# Reshaping a minibinder against a Rubrobacteraceae sulphotransferase

The target was the Sulphotransferase Stf0 domain-containing protein from a Rubrobacteraceae bacterium.

Target sequence (possibly one domain of the protein): MPNLRRFVWIRRRDTTRQAVSLWKALQTQQWRRDSDEDVGGQGLRFSFAAVDHLKLRIDEHNAAWQDFFEGCGVEPMEVVYEELVEDYPGTVLWLLDGIGISTPQNFAVAEPKMRRQADELSEEWGRLYDKRAAAKTVQKG

Starting minibinder: MELSEEELKKFIDEKLKERYEIVDKELKKAAEEKPKDEDYSFLEGFLALYLPPGVNYAIPIYDDN

In silico complex, binder last:
């Protein structure tokens, strides 16, 4: 009998911002080879179509995980990104305790600096997406 | 130079697939290297904290007994 203890499910509440962050990451990888000084204003471009598609895929993936947990009768420990960034040490300690690790070693994490850099552009593009999406809703009304 | 909307969606789906494959491969490696070690569970939780900005993922944690 497998000794499955539990799942740790990592998700982000704001899937719009998540989709924006993914679109930025994909362009950074893709545009490295095509990087010309004149490519799309500093190499990164907002795209409503790309963000909208990514958001759809993220929502589908979240729904699939939810169906899986319900089908197996398992309640995951949910680590929500927005809560993690507000109290990273507290969230990490809670997680380690919940999975049975009693002595986290020097787990102090330097990665918060990297996340801050990504968040600024992602927040701007998230606002652009929200405005465009709201305009589409008015069009339908 | 510009991708059509259909080409853009295909590009995105292909890159997402590549990203998920990388994540899955790294998690499988960690499981193979440390199934008997409690530091493995610690590293799994730590890796989960690095993954989410771009990917939703669930990590199984096994009891060692």

All structures and binding effects described here were predicted by computation, and none was measured.

## 1. p.Lys34Ile, p.Leu43Val and p.Ala48Glu

The loop mutation p.Lys34Ile, with p.Leu43Val and p.Ala48Glu in helix 2, was computed to be favorable and gave the new running best. None of the old residues had steadily touched the target. Val43 now packed against target Leu96, while Ile34 grazed target Ile99 and Ile101. The longer, acidic Glu48 formed a salt bridge with target Arg32, hydrogen-bonded to the target's Lys113 backbone and lay against its Met114. The added contacts plausibly helped, though no single mutation could be credited.

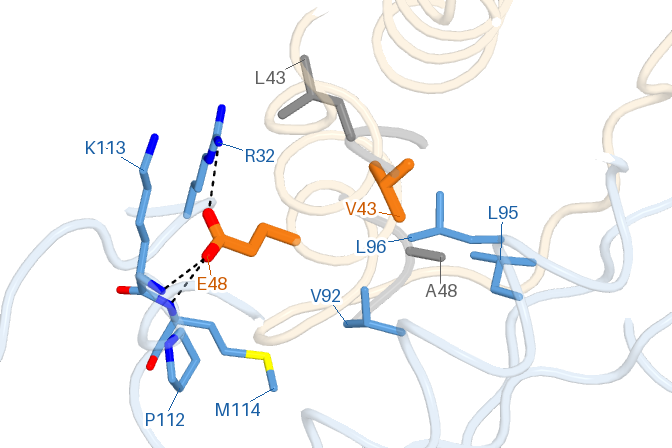
p.Ala48Glu and p.Leu43Val near target Arg32, Leu96, Lys113 and Met114, with old side chains gray, new ones orange and target residues blue. In every panel, a dashed line is a polar contact in that particular model; the text goes by what most predictions agree on, which may be fewer bonds.

## 2. p.Leu8Ile, p.Glu44Leu and p.Pro53Tyr

The calculation favored p.Leu8Ile in helix 1 with p.Glu44Leu and p.Pro53Tyr in helix 2, and all were carried forward. Glu44 had only skimmed the target, whereas Leu44 settled against target Val92 and Phe107, a nonpolar patch likely to prefer leucine to a charge. The other positions lost packing: Ile8 retained only target Ala50, and Tyr53 merely brushed target Leu22. Leu44 was thus a plausible but unproven source of the gain.

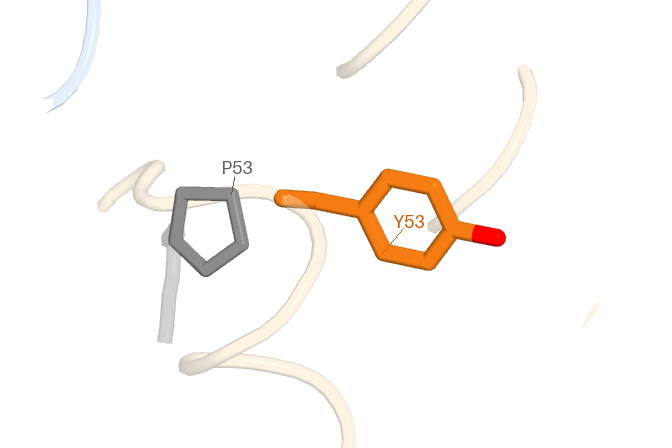
p.Pro53Tyr, with no target residue close enough to draw.

## 3. p.Pro52Glu

On its own, p.Pro52Glu in helix 2 was computed to be favorable and joined the running best. Proline had made no lasting contact, but glutamate rested against target Met114. Binder Arg19 also gained a hydrogen bond to target Gln29, and binder Tyr50 to the backbone of target Arg12. Removing proline's rigid ring may have let the helix settle better.

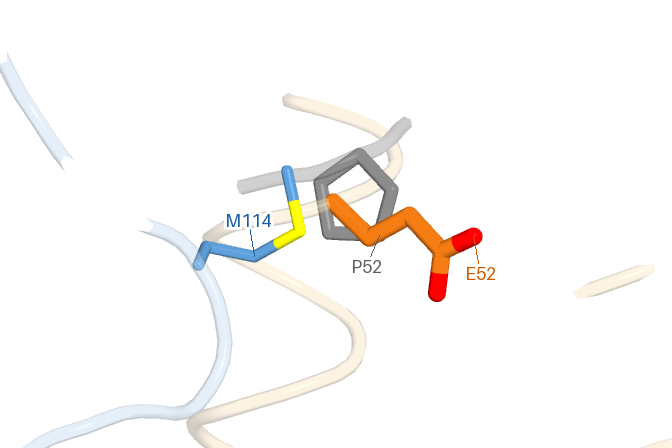
p.Pro52Glu beside target Met114.

## 4. p.Phe11Tyr, p.Asp13His and p.Tyr53Trp

Together, p.Phe11Tyr, p.Asp13His and p.Tyr53Trp were strongly disfavored by the calculation and were dropped. In helix 1, Asp13 had hydrogen-bonded to target His53 and paired with positively charged target Arg57. Histidine did neither, a likely cost. Tyr11 kept target Trp23 but traded its other packing for a hydrogen bond to the target's Leu26 backbone, while Trp53 remained marginal.

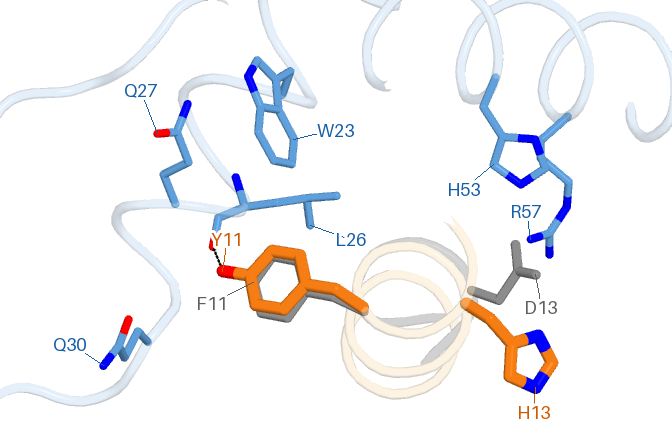
p.Phe11Tyr and p.Asp13His near target Trp23, Leu26, His53 and Arg57.

## 5. p.Leu47Ile

The helix 2 mutation p.Leu47Ile was computed to be neutral and was not kept. Packing shifted from target Leu95 to target Ile10, Leu84 and Tyr88, apparently an even exchange of hydrophobic neighbors.

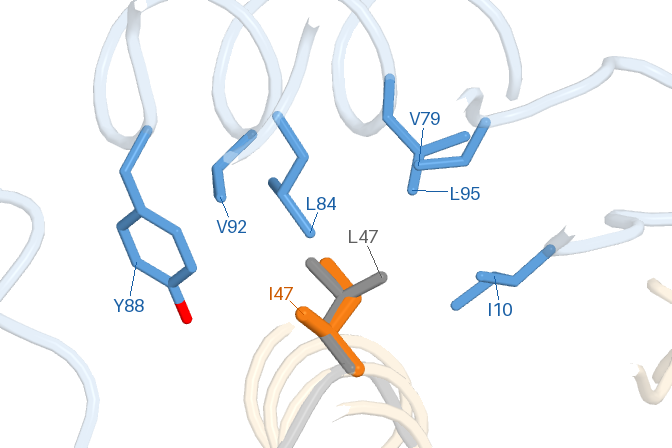
p.Leu47Ile among target Ile10, Leu84, Tyr88 and Leu95.

## 6. p.Asp39Leu, p.Phe46Ala and p.Leu47Ile

Combining p.Asp39Leu, p.Phe46Ala and p.Leu47Ile in helix 2 was computed to be unfavorable, so the running best stood. The Phe46 ring had covered target Val8 and Ile10, and alanine scarcely reached the latter. Leu39 added target Ile99, but neighboring binder Tyr40 lost target Thr103 and Pro104. Since Ile47 alone had been neutral, suspicion fell on the other mutations, especially the lost ring.

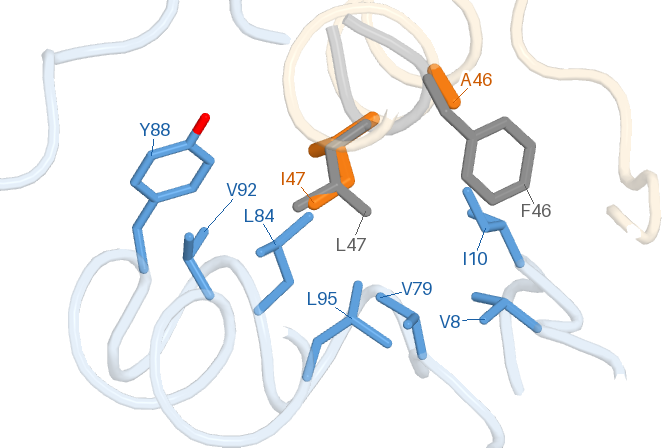
p.Leu47Ile and p.Phe46Ala near target Val8, Ile10, Leu84 and Tyr88.

## 7. p.Leu16Gln, p.Asn56Val and p.Ala58Trp

The calculation heavily disfavored p.Leu16Gln, p.Asn56Val and p.Ala58Trp, and the set was discarded. In helix 1, Gln16 brought a polar side chain against target Leu54. In the loop, valine could not replace Asn56's hydrogen bonds to target Gln18 and Asn62. On the strand, Ala58 had fitted against target Trp9, Trp65 and Phe69, while bulky tryptophan met the target's Phe7 and Trp65. Any of these changes could have hurt.

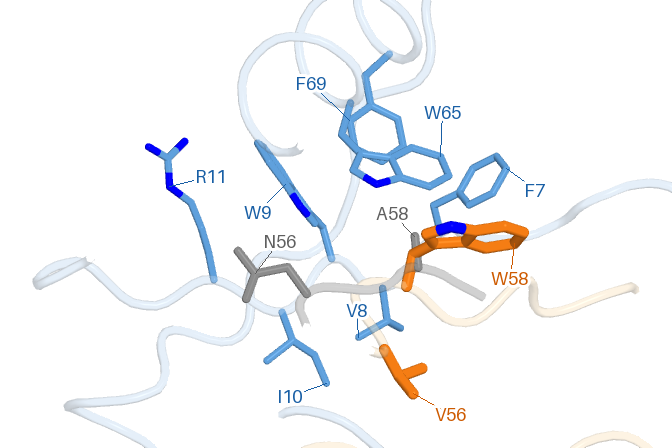
p.Ala58Trp and p.Asn56Val near target Phe7, Trp9, Arg11, Trp65 and Phe69.

## 8. p.Glu5Lys, p.Glu52Asn and p.Ile59Lys

The trio p.Glu5Lys, p.Glu52Asn and p.Ile59Lys was computed to be very unfavorable and was left behind. Lys5 in helix 1 nearly lost target Ala49, and Asn52 nearly lost target Met114. On the strand, Lys59 preserved the backbone hydrogen bond to target Val8 but not isoleucine's packing there. Binder Glu48 also lost contacts, so the damage may have been spread widely.

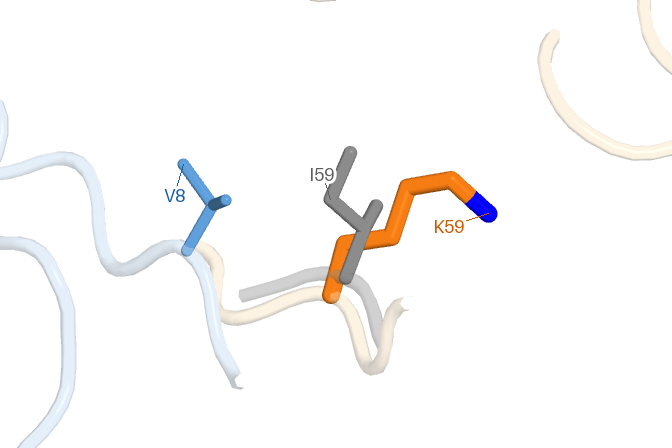
p.Ile59Lys beside target Val8.

## 9. p.Asp64Pro

The calculation was indifferent to p.Asp64Pro, which was not adopted. In the binder's tail, aspartate had lacked a steady partner and proline only grazed target Arg5, so little seemed to be at stake.

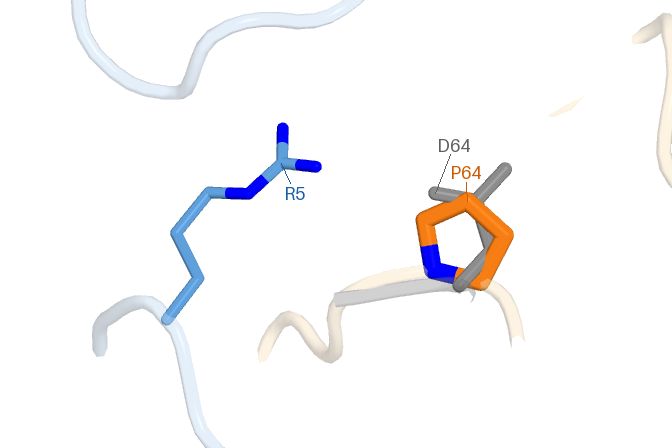
p.Asp64Pro near target Arg5.

## 10. p.Glu6Lys

Reversing a helix 1 charge with p.Glu6Lys was computed to be neutral, leaving the running best in place. Neither side chain steadily engaged the target, which probably explained the tolerance.

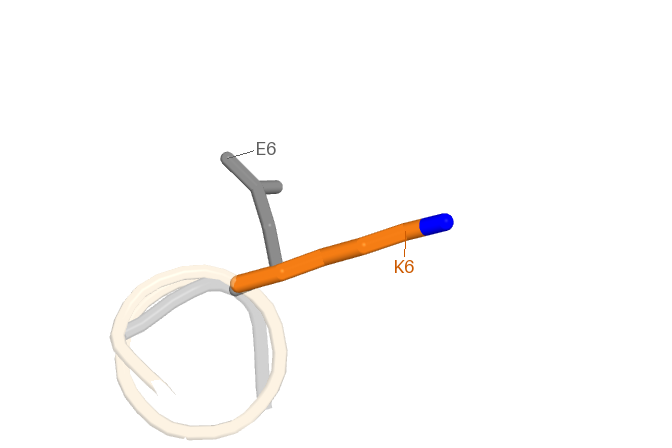
p.Glu6Lys, with no target residue near enough to show.

## 11. p.Asp63Gly

At the strand's end, p.Asp63Gly made no appreciable computed difference and was not retained. Glycine gave up the packing and salt bridge with target Arg5 but kept the backbone hydrogen bond to target Asn3. That salt bridge therefore appeared dispensable.

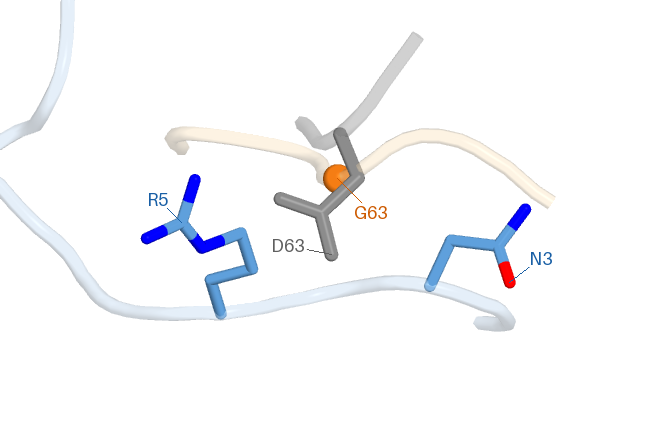
p.Asp63Gly beside target Asn3 and Arg5.

## 12. p.Lys15Glu, p.Val55Ile and p.Asp64Pro

The calculation neither favored nor disfavored p.Lys15Glu, p.Val55Ile and p.Asp64Pro, so they were set aside. In helix 1, Glu15 replaced a like-charge encounter with target Arg33 by a salt bridge and hydrogen-bonded to target Gln29. Loop residues Ile55 and Pro64 made little or no contact. The contacts did not explain why better charge pairing brought no gain.

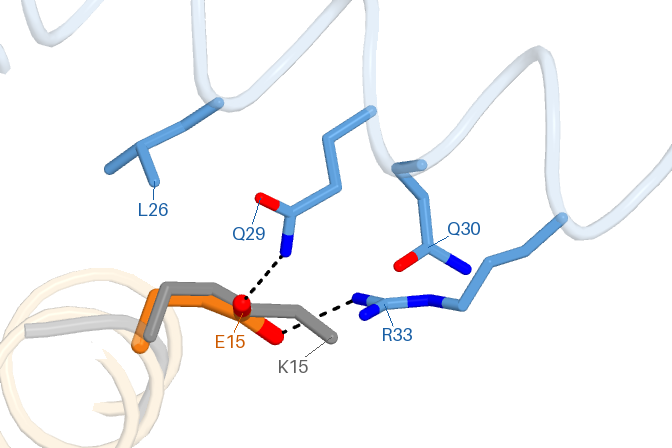
p.Lys15Glu near target Leu26, Gln29 and Arg33.

## 13. p.Glu18Lys, p.Leu47Ile and p.Val55Ile

Jointly, p.Glu18Lys, p.Leu47Ile and p.Val55Ile were computed to be neutral and went no further. Lys18 in helix 1 put a positive charge near target Arg33, where glutamate had formed a salt bridge. Ile47 repacked as in step 5, and Ile55, like valine, only brushed target Gln18. Together with step 12, this suggested that charge near target Arg33 mattered little.

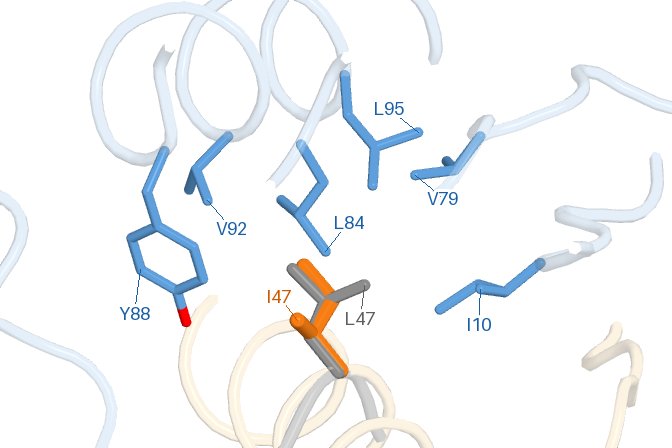
p.Leu47Ile surrounded by target Ile10, Leu84, Tyr88 and Leu95.

## 14. p.Glu18Lys, p.Asp24Glu and p.Val55Ile

With p.Glu18Lys, p.Asp24Glu and p.Val55Ile, the design was computed to be about level with the running best, which stayed. None of the new side chains held a steady target contact. The salt bridge to target Arg33 again disappeared without evident cost.

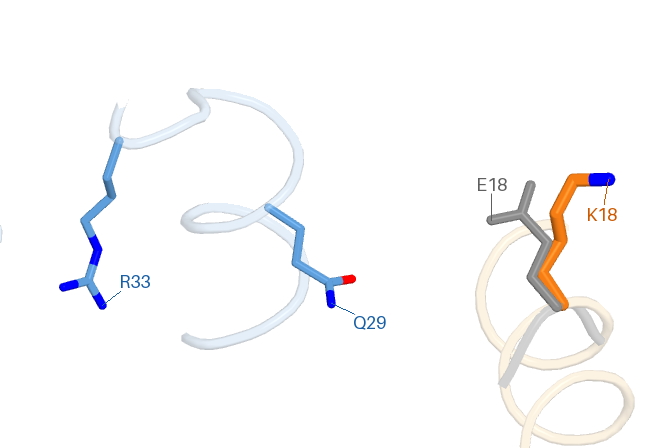
p.Glu18Lys near target Gln29 and Arg33.

## 15. p.Lys9Ala, p.Glu48Lys and p.Asn65Asp

No clear computed change followed p.Lys9Ala, p.Glu48Lys and p.Asn65Asp, and none was kept. Ala9 in helix 1 still touched target His53, and terminal Asp65 hydrogen-bonded to target Asn3. Lys48 abandoned glutamate's contacts with target Pro112 and Lys113, a loss that was either minor or offset by the other mutations.

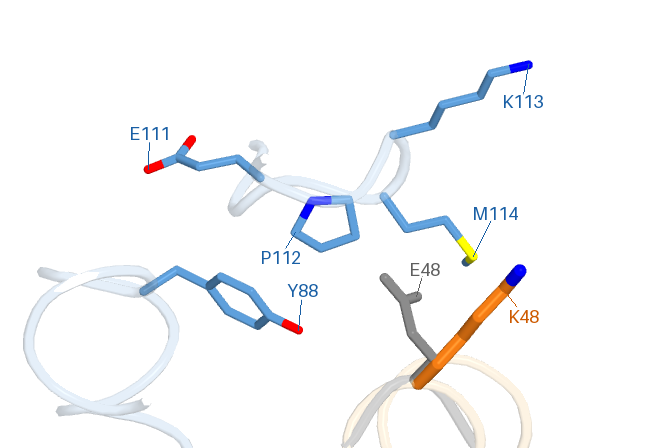
p.Glu48Lys near target Glu111, Pro112, Lys113 and Met114.

## 16. p.Phe11Leu, p.Arg19Leu and p.Asp63Thr

The calculation strongly disfavored p.Phe11Leu, p.Arg19Leu and p.Asp63Thr, which were dropped. Leu11 lost the aromatic ring's packing against target Trp23, Leu26 and Gln30. Leu19 found target Trp31 but surrendered arginine's contacts with target Leu22, Leu26 and Gln29. Thr63 lost the salt bridge, but even glycine had been tolerated there, making the helix 1 mutations the likelier causes.

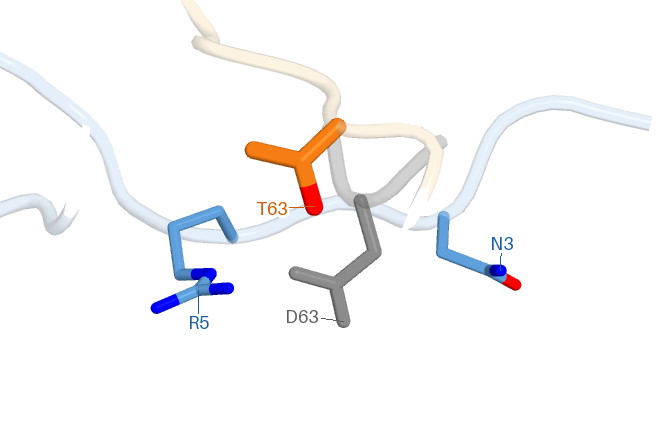
p.Asp63Thr beside target Asn3 and Arg5.

## 17. p.Tyr40Leu, p.Glu48Gln and p.Ala58Tyr

The combination of p.Tyr40Leu, p.Glu48Gln and p.Ala58Tyr was computed to be highly unfavorable and was discarded. In helix 2, the smaller Leu40 no longer reached target Thr103 and Pro104, and Gln48 lost the hydrogen bond to the target's Lys113 backbone. Tyr58 added target Phe7 and Phe68, yet distant contacts vanished. As with tryptophan in step 7, a large ring here may have shifted the binder, though neither was tested alone.

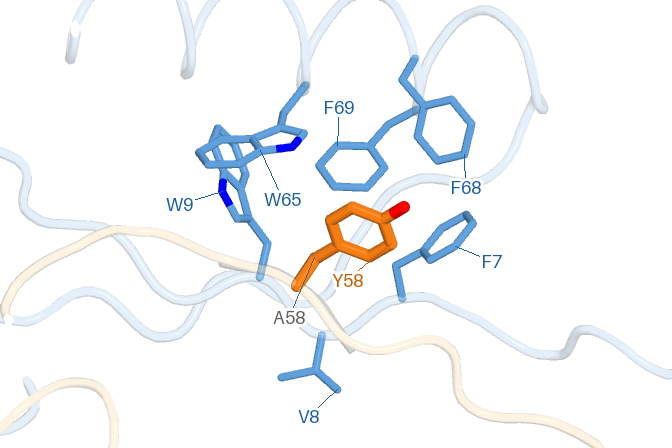
p.Ala58Tyr among target Phe7, Trp9, Trp65, Phe68 and Phe69.

## 18. p.Tyr50Leu

By itself, p.Tyr50Leu in helix 2 was disfavored by the calculation, so tyrosine stayed. Leucine still met target Ile10 but lost the packing against target Tyr81 and the hydrogen bond to the target's Arg12 backbone. The site seemed to reward tyrosine's combination of an aromatic ring and a polar tip.

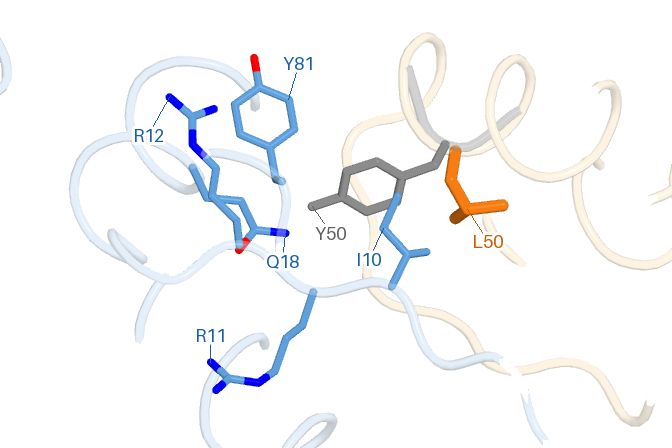
p.Tyr50Leu near target Ile10, Arg12 and Tyr81.

## 19. p.Arg19Phe, p.Tyr62Phe and p.Asp63His

As a set, p.Arg19Phe, p.Tyr62Phe and p.Asp63His were computed to be unfavorable and were not adopted. Phe19 preserved packing against target Leu22 and Leu26 but, like leucine earlier, lacked the hydrogen bond to target Gln29. On the strand, Phe62 lost target Pro2, and His63 exchanged the salt bridge with target Arg5 for a hydrogen bond. Binder Tyr50 also lost its bond to target Arg12, so missing polar contacts may have contributed.

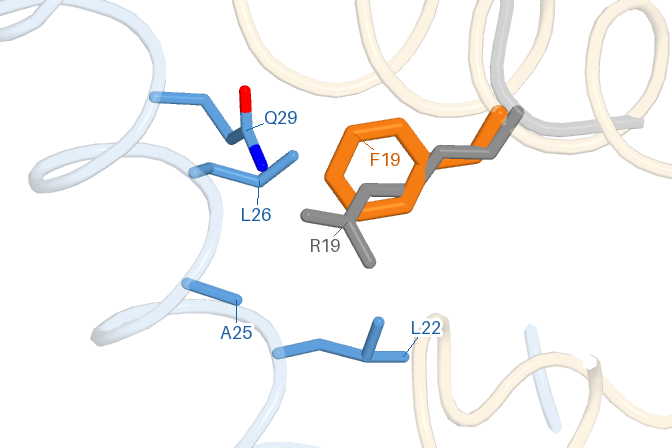
p.Arg19Phe near target Leu22, Leu26 and Gln29.

## The final design and what this target wants

The overall best emerged from step 3 and was computed to be far more favorable than the start, with a confidently predicted interface. It carried p.Leu8Ile, p.Lys34Ile, p.Leu43Val, p.Glu44Leu, p.Ala48Glu, p.Pro52Glu and p.Pro53Tyr.

Final sequence: MELSEEEIKKFIDEKLKERYEIVDKELKKAAEEIPKDEDYSFVLGFLELYLEYGVNYAIPIYDDN

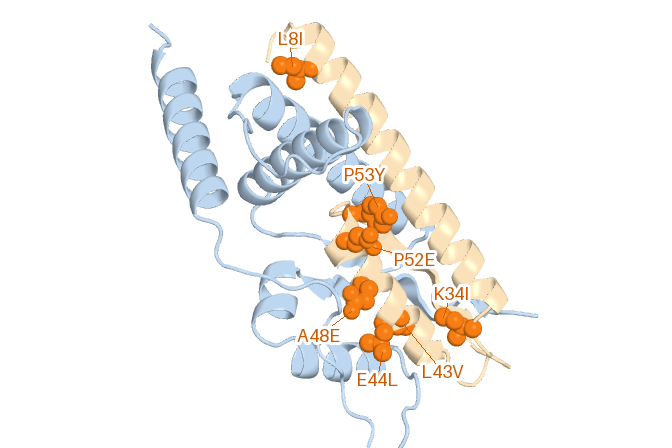
The final complex, with the target pale blue, the binder pale orange and side chains that differ from the start as orange spheres.

On binder helix 1, the predictions favored aromatic Phe11 against target Trp23 and nonpolar Leu16 against target Leu54. Alongside them, acidic Asp13 paired with target Arg57, and Arg19 hydrogen-bonded to target Gln29.

On helix 2, they favored rings at binder positions 40 and 46, aliphatic side chains at 43, 44 and 47, tyrosine over leucine at 50, and glutamate over proline at 52. Only those last two preferences were isolated by single mutations. In the following loop and strand, they favored hydrogen-bonding Asn56, small Ala58 and hydrophobic Ile59, with the backbone paired along the target's N-terminal strand.

The predictions argued against combinations that removed those rings and hydrogen bonds, enlarged binder position 58 or put a charge at 59. They were largely indifferent to the changes tried at binder positions 6 and 64, and to salt bridges with target Arg5 and Arg33.